The target is a BlaI/MecI/CopY family transcriptional regulator from a Planctomycetales bacterium, possibly just one domain of it. The site combines loops with neighboring strands and helices, and the binder is an antibody Fv.

Target sequence: MVHGKEYAVEDVSKTEMEIMLVLWEREPTTVREIAQAVYGRHSQSLHATIKSLLERLIRKNFVTCDRTAHVHLFTAAIAKQSFVQAQIDRLAENVFEGNVGSVLLSMVEQIRLSKKDRATIEDILEKIK

Starting Fv: VH: EVQLQQSGPELVKPGASVKMSCKASGYTFTRYLMHWVKQKPGQGLEWIGYIYAGEDVTKYNEKFKGKATLTSDKSSSTAYMELSSLASEDSAVYYCARRKKTGGFAYWGQGTLVTVSA VL: NIMMTQSPSSLAVSAGEKVTMSCKSSQSLSQNPNVNKPLAWYQQKPGQSPKLLIYWVSTRASGVPDRFTGSGSGTDFTLTISSVQAEDLAVYYCHQYETSYTFGGGTKLEIK

The two are predicted to dock like this:
Amino acid sequence: MVHGKEYAVEDVSKTEMEIMLVLWEREPTTVREIAQAVYGRHSQSLHATIKSLLERLIRKNFVTCDRTAHVHLFTAAIAKQSFVQAQIDRLAENVFEGNVGSVLLSMVEQIRLSKKDRATIEDILEKIK
Amino acid sequence: EVQLQQSGPELVKPGASVKMSCKASGYTFTRYLMHWVKQKPGQGLEWIGYIYAGEDVTKYNEKFKGKATLTSDKSSSTAYMELSSLASEDSAVYYCARRKKTGGFAYWGQGTLVTVSA
Amino acid sequence: NIMMTQSPSSLAVSAGEKVTMSCKSSQSLSQNPNVNKPLAWYQQKPGQSPKLLIYWVSTRASGVPDRFTGSGSGTDFTLTISSVQAEDLAVYYCHQYETSYTFGGGTKLEIK
């Protein structure tokens, strides 16, 4: 329950999240592939930018890098679902006094739920039991 | 449905080479590593290496450098492993395997039996 | 490379018994205590390919019965089968999949 609330979610920028979304779609990814996915192109300046962002994600332990290959291969070190849970826990702690139920209630009140969203919520509720 | 279909068994002489295949279906071949694993009869699993077809990147377990060569063909979604200078210790079942997203090896081929017989 | 050591090498139990098997890594698999460590368990039945049971130390793969539980921290990891069934006859392997993809030597489970 209290896992990751202070350390897993902190300091993830918008662009860092876009990179994580790419990493969760592939196993593994290169800087070139991230540049293409996030920016639609690749350049030396984008390469440097993306490498800097990846190094920040590595320091946060959200990404690992296999540096033994000729081209560095990056892989997400945290599951998407685990990352989302940590974000929810952080929000609950910082805004709702640690009450995860209040976070869920707030989301339900603000969002129109698809059938897929309802199924996902049911799966989460089963896990809590 | 992800499937990995490996080529059939091989009976070979010492000193020869063999090239086996692993055909992937049910996913985008170029987005995932293809791993290769050795298992001698009655023994454990030993990681050989991987190939990333998306960027043509390979990595080998040091024990298999010079023994195994990993290649792929993107157009047929097929990974290959060639074993050279075969000896009796190379007799084994060889598997291809793919990771589940950020997890363990969820998908395995049926294995290719290589028998090196003098 | 990270070495993975399993124990015991074999064991035999009666159906319905609880079994626990151990896997130790030669070094920590992840420095961040808040990130799932890249540790998996596989079941290999006679004549079959390995089957993924557990990944990230404790996450069951799809279709794996609740009697299989993974746990551990630091360098020590455990697979537990809460009530062994006849179909659980297999060799069980642990595996780290972060850097060198090293497998443990296996634990052979026999049902009396």
């Amino acid at each position: 329950m209290v896992h990751g609330k202070e350390y897993a979610v902190e300091d993830v920028s918008k662009t860092e999240m876009e990179i994580m979304l790419v990493l969760w779609e592939r196993e593994p990814t290169t800087v070139r592939e991230i540049a293409q996915a996030v920016y639609g192109r690749h350049s030396q300046s984008l390469h440097a930018t993306i490498k800097s962002l990846l190094e920040r994600l590595i320091r946060k332990n959200f990404v690992t890098c296999d540096r033994t290959a000729h081209v560095h291969l990056f892989t997400a070190a945290i599951a998407k679902q685990s990352f989302v849970q940590a974000q929810i826990d952080r929000l609950a702690e910082n805004v709702f006094e640690g009450n995860v139920g209040s976070v869920l209630l707030s989301m339900v009140e603000q969002i129109r739920l698809s059938k897929k969203d309802r199924a996902t919520i049911e799966d989460i509720l089963e896990k809590i039991k | 449905e992800v499937q990995l279909q490996q080529s059939g068994p091989e009976l070979v002489k010492p000193g020869a080479s063999v090239k086996m295949s692993c055909k992937a279906s049910g996913y985008t071949f170029t987005r995932y590593l293809m791993h290769w694993v050795k298992q001698k009869p009655g023994q454990g699993l030993e990681w050989i290496g991987y190939i990333y077809a998306g960027e043509d990147v390979t990595k080998y377990n040091e024990k298999f450098k010079g023994k195994a060569t990993l290649t792929s063909d993107k157009s047929s979604s097929t990974a290959y492993m060639e074993l050279s200078s075969l000896a009796s210790e190379d007799s084994a079942v060889y598997y291809c395997a793919r990771r589940k997203k950020t997890g363990g090896f969820a998908y395995w081929g049926q294995g290719t039996l290589v028998t090196v017989s003098a | 490379n990270i070495m993975m050591t399993q124990s015991p090498s074999s064991l035999a139990v009666s159906a319905g018994e609880k079994v626990t098997m151990s896997c130790k890594s030669s070094q920590s698999l992840s420095q961040n205590p808040n990130v799932n460590k890249p540790l998996a368990w596989y079941q290999q039945k006679p004549g079959q390919s390995p089957k993924l049971l557990i990944y990230w130390v404790s996450t069951r793969a799809s279709g794996v019965p609740d009697r299989f539980t993974g746990s551990g921290s630091g360098t020590d990891f455990t697979l537990t089968i809460s009530s062994v069934q006849a179909e659980d006859l297999a060799v069980y392997y642990c595996h780290q999949y972060e850097t060198s993809y090293t497998f443990g030597g296996g634990t052979k489970l026999e049902i009396k």

All structures and binding effects described here are computed predictions, not measurements. Numbering runs sequentially along each chain, not by an antibody scheme. Binder residues are marked VH or VL, and unmarked residues are the target's. Each variant is compared with the parent, meaning the best design so far.

## Variant 1: Two CDR-H2 tyrosines

The mutations are VH Tyr50→Ala + VH Tyr52→Asn. The first tyrosine hydrogen-bonds to Asp66, the second to Glu33 and the Pro28 backbone, and both lie against Leu73. The variant scores below the parent and has no reliable pose. Removing both rings probably leaves too little surface to cover Leu73 and Pro28.

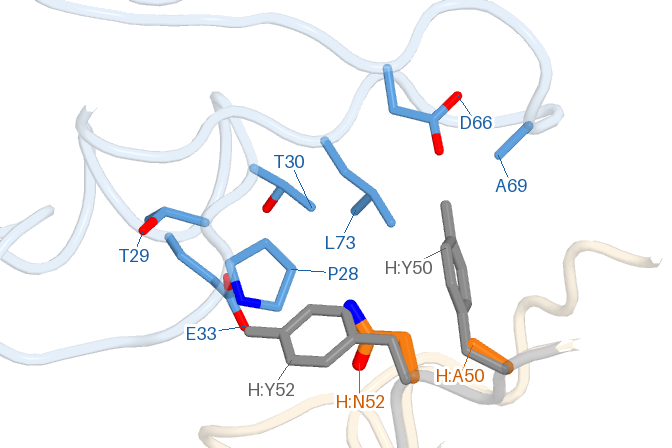
VH Tyr50→Ala + VH Tyr52→Asn, overlaid on the parent's pose near Pro28, Glu33, Asp66 and Leu73, with old side chains gray, new ones orange and target residues blue. In every panel, a dashed line is a polar contact in that particular model; the description keeps to bonds found in a majority of the models.

## Variant 2: Three leucines and an arginine

Here we have VH Tyr52→Leu + VH Arg99→Leu + VL Asn32→Arg + VL Val35→Leu. Besides the tyrosine's contacts, this involves the VH Arg99 salt bridge to Glu27 and two VL contacts with Asn61. The combination scores below the parent, and its placement is uncertain. Leucine cannot supply the tyrosine's hydrogen bonds or the salt bridge, though any of the four mutations could be responsible.

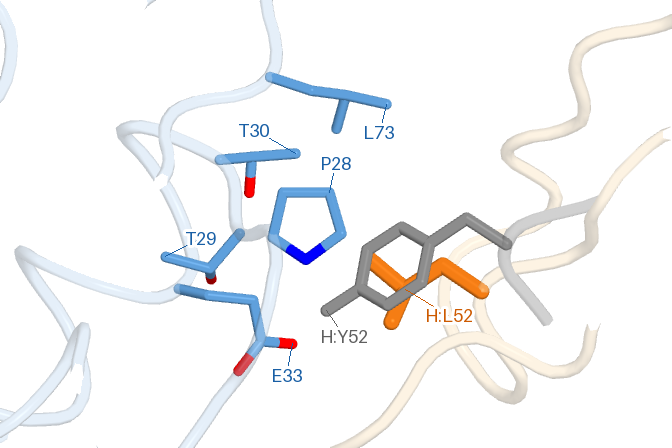
VH Tyr52→Leu beside Pro28, Glu33 and Leu73.

## Variant 3: A CDR-H3 lysine

VH Lys101→Gln replaces a side chain that only grazes Trp24, Glu25 and Glu27. It scores above the parent and is carried forward. The glutamine settles against Trp24, while VL Glu98 loses contact with Thr64. Despite the nearby acids, a neutral amide seems to fit better than a loosely engaged positive charge.

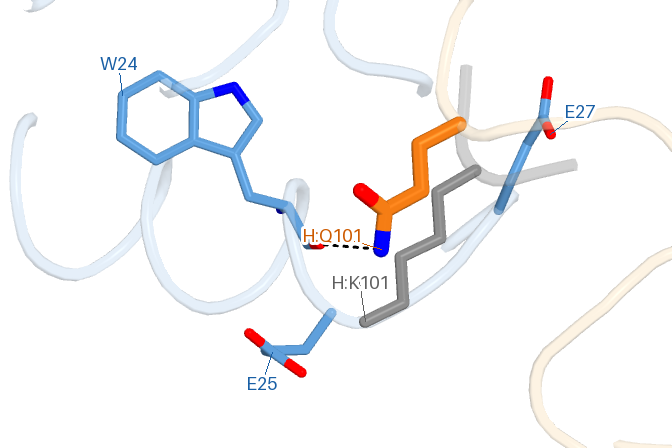
VH Lys101→Gln near Trp24, Glu25 and Glu27.

## Variant 4: Around Arg26 and Glu33

In VH Arg31→Lys + VH Gly54→Ser, the original arginine rests on the like-charged Arg26 and makes a backbone hydrogen bond with Glu27. The glycine hardly reaches Glu33. Scoring above the parent, this pair is kept.

The lysine retains the packing and backbone bond without the close approach of like charges, and the serine hydrogen-bonds to Glu33. VH Thr30 and VH Tyr52 also gain bonds to Arg26. Reduced repulsion and the added bonds could both contribute.

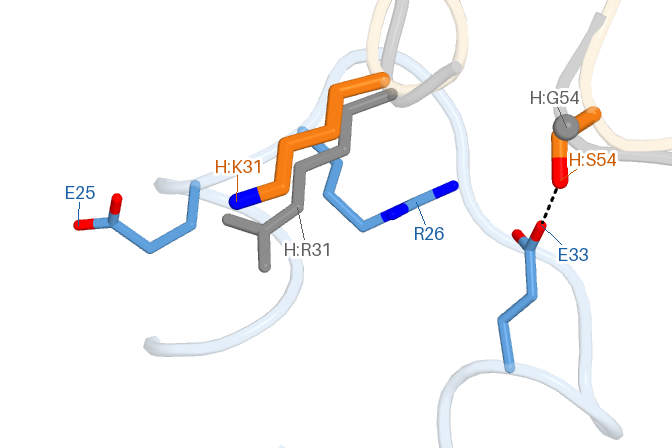
VH Arg31→Lys + VH Gly54→Ser with Glu25, Arg26 and Glu33.

## Variant 5: A CDR-L1 amide

VL Asn36→Gln adds one methylene to a residue that hydrogen-bonds to Ser82. The result scores below the parent. Glutamine loses that bond and merely brushes Glu6, and VH Gln101 loses a bond to the Leu23 backbone. The Ser82 contact apparently depends on side-chain length as well as chemistry.

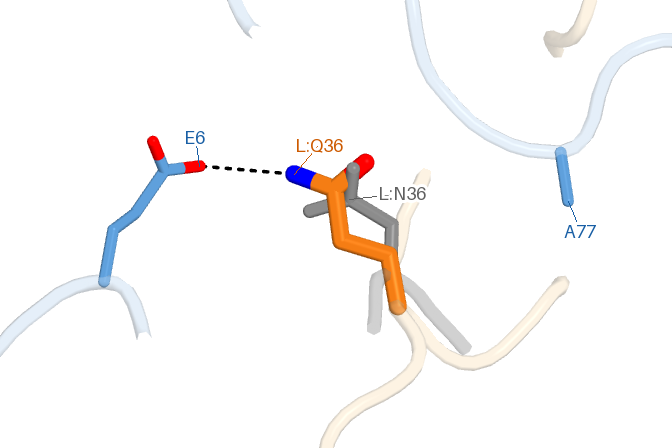
VL Asn36→Gln near Glu6 and Ala77, with the parent overlaid on the variant's pose.

## Variant 6: CDR-H1 and CDR-L1

Next is VH Leu33→Tyr + VL Asn32→Met. The leucine sits on Pro28 and bonds backbone to backbone with Glu27, while the asparagine contacts Asn61 in the starting design. This variant scores far below the parent, with no dependable pose. A bulky ring might disturb the close backbone pairing, but the methionine's effect cannot be separated out.

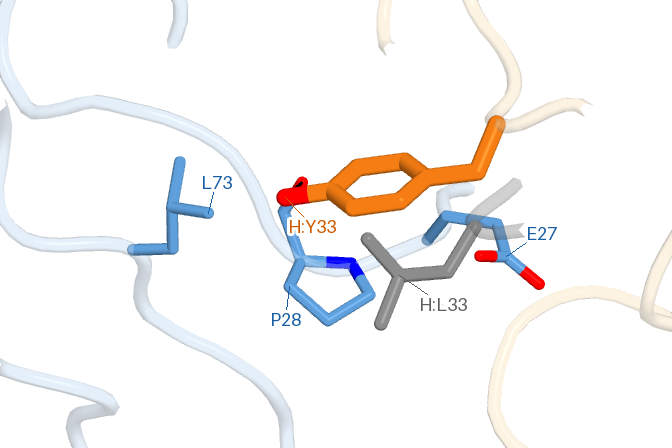
VH Leu33→Tyr beside Glu27, Pro28 and Leu73.

## Variant 7: Arginines facing Asp66

VH Tyr50→Arg + VH Lys59→Arg changes both partners of Asp66, one making a hydrogen bond and the other a salt bridge. It scores about level with the parent, which stays. Both arginines form salt bridges to Asp66, but VH position 50 no longer covers Leu73. The extra charge pairing may simply offset the lost packing.

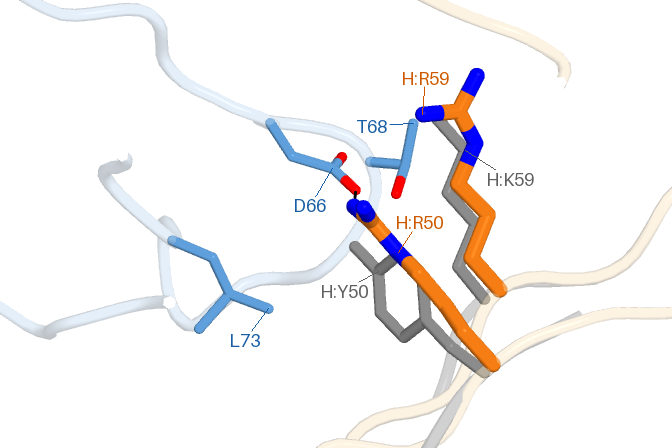
VH Tyr50→Arg + VH Lys59→Arg around Asp66, Thr68 and Leu73.

## Variant 8: Two CDR-H3 positions

The mutations are VH Arg99→Tyr + VH Gln101→Asn. In the parent, the arginine pairs with Glu27, and the glutamine lies on Trp24 and bonds to the backbones of Leu23, Trp24 and Arg26. The pair scores below the parent.

Tyrosine finds no lasting contact, and the shorter asparagine only skims Glu27 and Ala76. VL Asn32 gains a bond to Asn61, but VL contacts with Tyr7 and Ser82 disappear. Lost reach and lost charge pairing are both plausible causes.

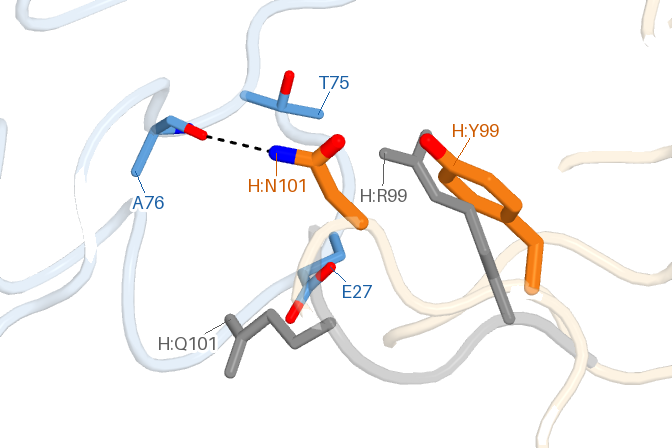
VH Arg99→Tyr + VH Gln101→Asn near Glu27, Thr75 and Ala76, with the parent overlaid on the variant's pose.

## Variant 9: Neighbors in CDR-H1

VH Tyr32→Met + VH Leu33→Lys alters the ring lying against Glu27 and the leucine covering Pro28. It scores far below the parent and cannot be placed with confidence. Both variants that replace VH Leu33 fare badly, suggesting a need for a compact nonpolar side chain, although neither changes it alone.

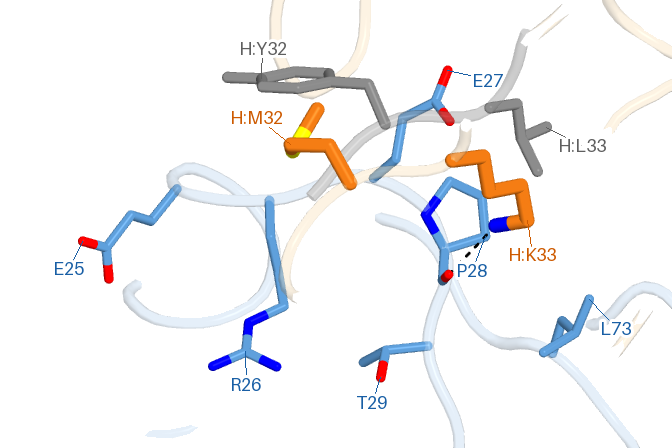
VH Tyr32→Met + VH Leu33→Lys along Arg26, Glu27 and Pro28.

## Variant 10: Near Asp66 and Tyr7

With VH Lys59→Thr + VL Asn34→Met, the original contacts are a salt bridge to Asp66 and packing on Tyr7, respectively. The variant scores roughly even with the parent and is not adopted. Threonine hydrogen-bonds to Thr68, methionine spans Tyr7 and Val9, and VH Gln101 gains a backbone bond to Glu27. The salt bridge looks replaceable, at least with these compensations.

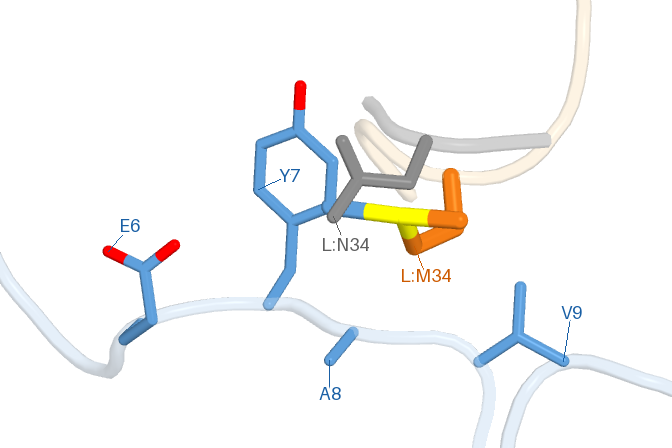
VL Asn34→Met beside Tyr7 and Val9.

## Variant 11: Near Ala76 and Ala77

In VH Thr102→Leu + VL Val35→Ile, the threonine rests on Ala76 and the valine has only glancing contact with Asn61 and Ala77. This one scores above the parent and takes its place.

Leucine covers Ala76, Ile78 and Ala79, and its backbone bonds to Glu27. The isoleucine remains peripheral, though its CDR-L1 neighbors gain contacts with Asn61. Burying the nonpolar patch is a likely benefit, even as VH Arg99 loses its salt bridge and VH Val57 leaves Leu73.

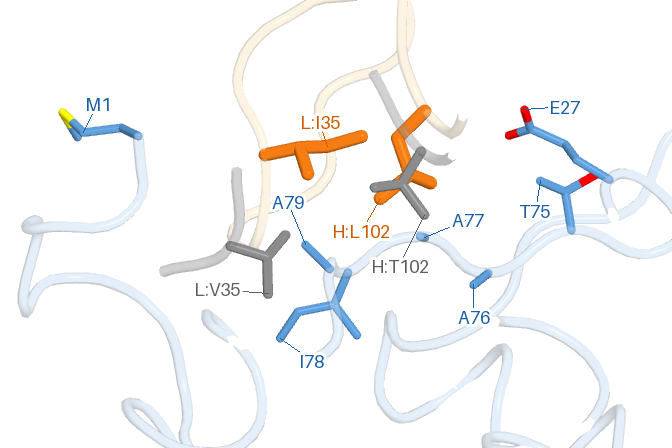
VH Thr102→Leu + VL Val35→Ile near Glu27 and the stretch from Ala76 to Ala79.

## Variant 12: CDR-H1 and CDR-H2

VH Lys31→Tyr + VH Asp56→Gly changes a lysine that contacts Arg26 and Glu27, and an aspartate with no persistent target contact. It scores about the same as the parent, so neither mutation is kept. Tyrosine preserves the lysine's contacts, and glycine makes none. The VH Arg99 salt bridge returns, while three hydrogen bonds to Arg26 and Glu27 are lost elsewhere. VH position 31 seems tolerant, perhaps because its hydrogen bond uses the backbone.

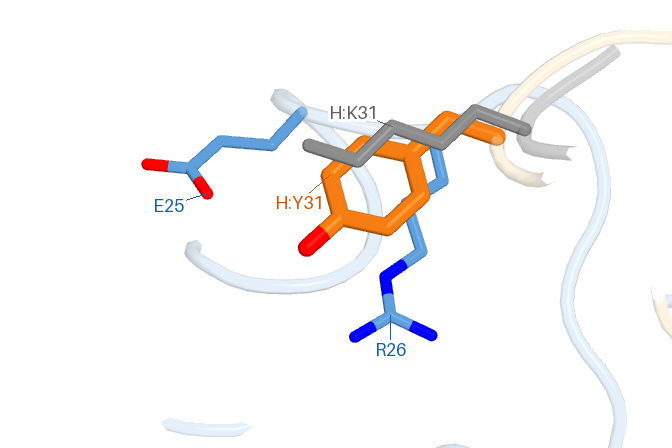
VH Lys31→Tyr next to Glu25 and Arg26.

## Variant 13: A CDR-H2 glutamate

VH Glu55→His replaces an acid that hydrogen-bonds to Thr30 and forms a salt bridge with Arg32, but also sits near the like-charged Glu33. The single mutant scores below the parent. Histidine bonds to both Thr30 and Glu33, and VH Arg99 regains its salt bridge, but the pairing with Arg32 is gone. That pairing probably outweighs the repulsion from Glu33.

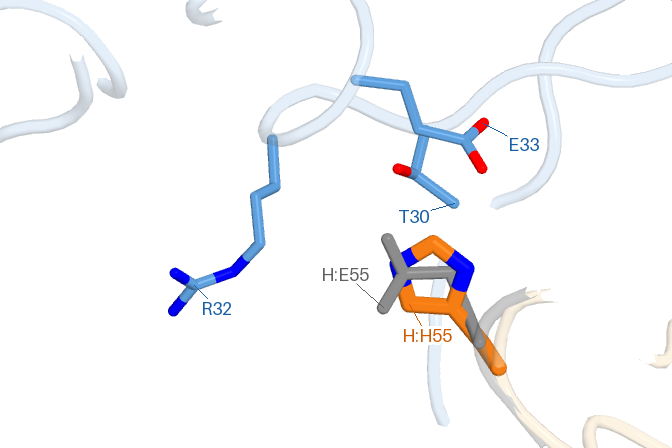
VH Glu55→His among Thr30, Arg32 and Glu33.

## Variant 14: Four CDRs at once

The set is VH Tyr50→Phe + VH Gly103→Gln + VL Pro33→Ile + VL Thr99→Leu. The tyrosine contacts Asp66 and Leu73, and the proline lies against Tyr7 and Asn61, with a backbone bond to Tyr7. The glycine and threonine have no regular partners. Together the mutations score above the parent, and all are carried forward.

Phenylalanine keeps Leu73 without the Asp66 hydrogen bond, isoleucine keeps the proline's packing, leucine reaches Asp66, and glutamine makes no lasting contact. VH Val57 returns to Leu73 and VH Arg99 to Glu27, while bonds to the Trp24 and Asn61 backbones are lost. Better packing may explain the gain, but no single mutation can be credited.

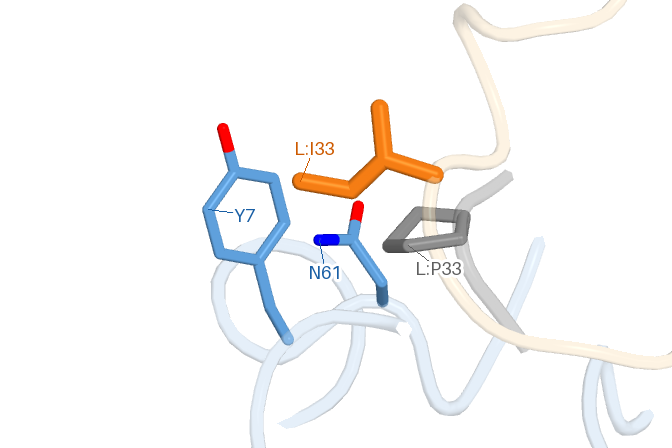
VL Pro33→Ile beside Tyr7 and Asn61.

## Variant 15: Charge and bulk

This variant combines VH Glu55→Arg + VH Val57→Tyr + VL Asn34→Ser + VL Leu99→Tyr. The glutamate pairs with Arg32, the valine covers Val71 and Leu73, the asparagine grazes Glu6 and Tyr7, and the leucine touches Asp66. It scores far below the parent, and no convincing pose emerges. An arginine facing Arg32 should be repelled, consistent with the histidine result, and the two new rings may add crowding.

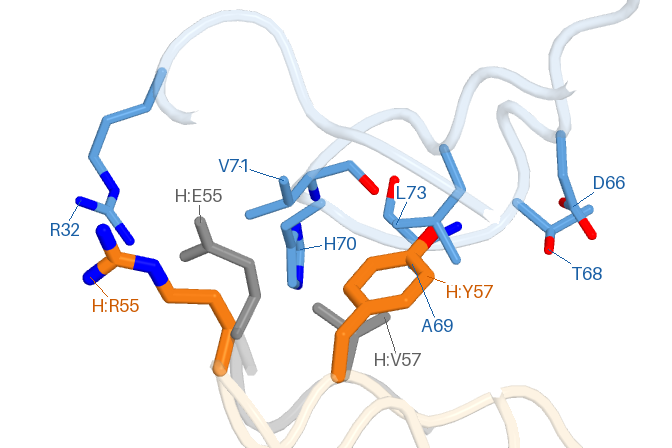
VH Glu55→Arg + VH Val57→Tyr, overlaid on the parent's pose near Arg32, Val71 and Leu73.

## Variant 16: Across the interface

The mutations are VH Lys31→Ala + VH Phe50→Met + VH Leu102→Glu + VL Ile35→Leu. The three VH residues lie against Arg26, Leu73 and the stretch from Ala77 to Ala79, respectively, while the isoleucine makes only light contacts. The design scores far below the parent, leaving its pose unresolved. Glutamate on a nonpolar patch near Glu27 is one suspect, alongside lost packing at the other VH positions.

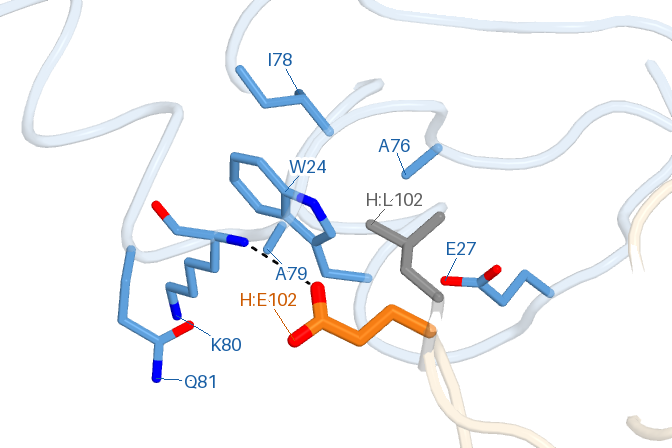
VH Leu102→Glu near Glu27, Ile78 and Ala79.

## What the predictions favor

The best design is variant 14, which accumulates the mutations of variants 3, 4, 11 and 14. It scores far above the starting Fv and has a confidently predicted interface.

Its sequence: VH: EVQLQQSGPELVKPGASVKMSCKASGYTFTKYLMHWVKQKPGQGLEWIGFIYASEDVTKYNEKFKGKATLTSDKSSSTAYMELSSLASEDSAVYYCARRKQLQGFAYWGQGTLVTVSA VL: NIMMTQSPSSLAVSAGEKVTMSCKSSQSLSQNININKPLAWYQQKPGQSPKLLIYWVSTRASGVPDRFTGSGSGTDFTLTISSVQAEDLAVYYCHQYELSYTFGGGTKLEIK

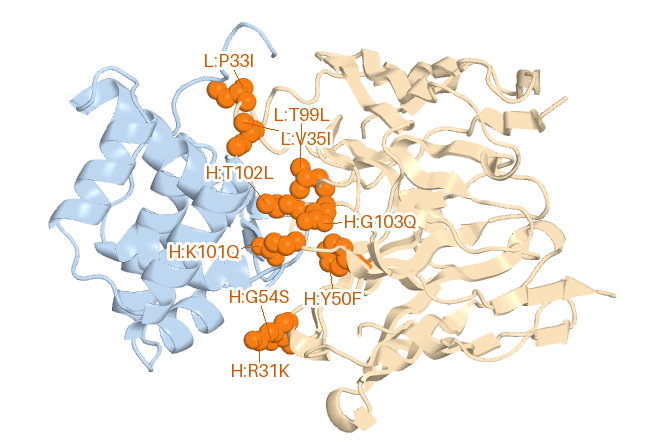
The whole complex, with the target pale blue, the binder pale orange and side chains that differ from the start as orange spheres.

The predictions favor a binder built around the loop from Arg26 to Pro28, with backbone bonds from VH Lys31, VH Leu33 and VH Leu102. Nonpolar surfaces appear to suit matching side chains: VH Leu33 and VH Tyr52 on Pro28, VH Phe50 and VH Val57 on Leu73, and VH Leu102 on Ile78 and Ala79. Among polar contacts, they favor an acid at VH position 55 for Arg32, hydroxyls at VH positions 52 and 54 for Arg26 and Glu33, and the short amide of VL Asn36 for Ser82. Glutamine is preferred to lysine at VH position 101, while the partners of Asp66 are more negotiable.

The clearest things to avoid are removing the charge from VH Glu55 and lengthening VL Asn36, since each is tested alone. Combined mutations also argue, less directly, against replacing VH Leu33 or VH Tyr52, or placing an acid at VH position 102.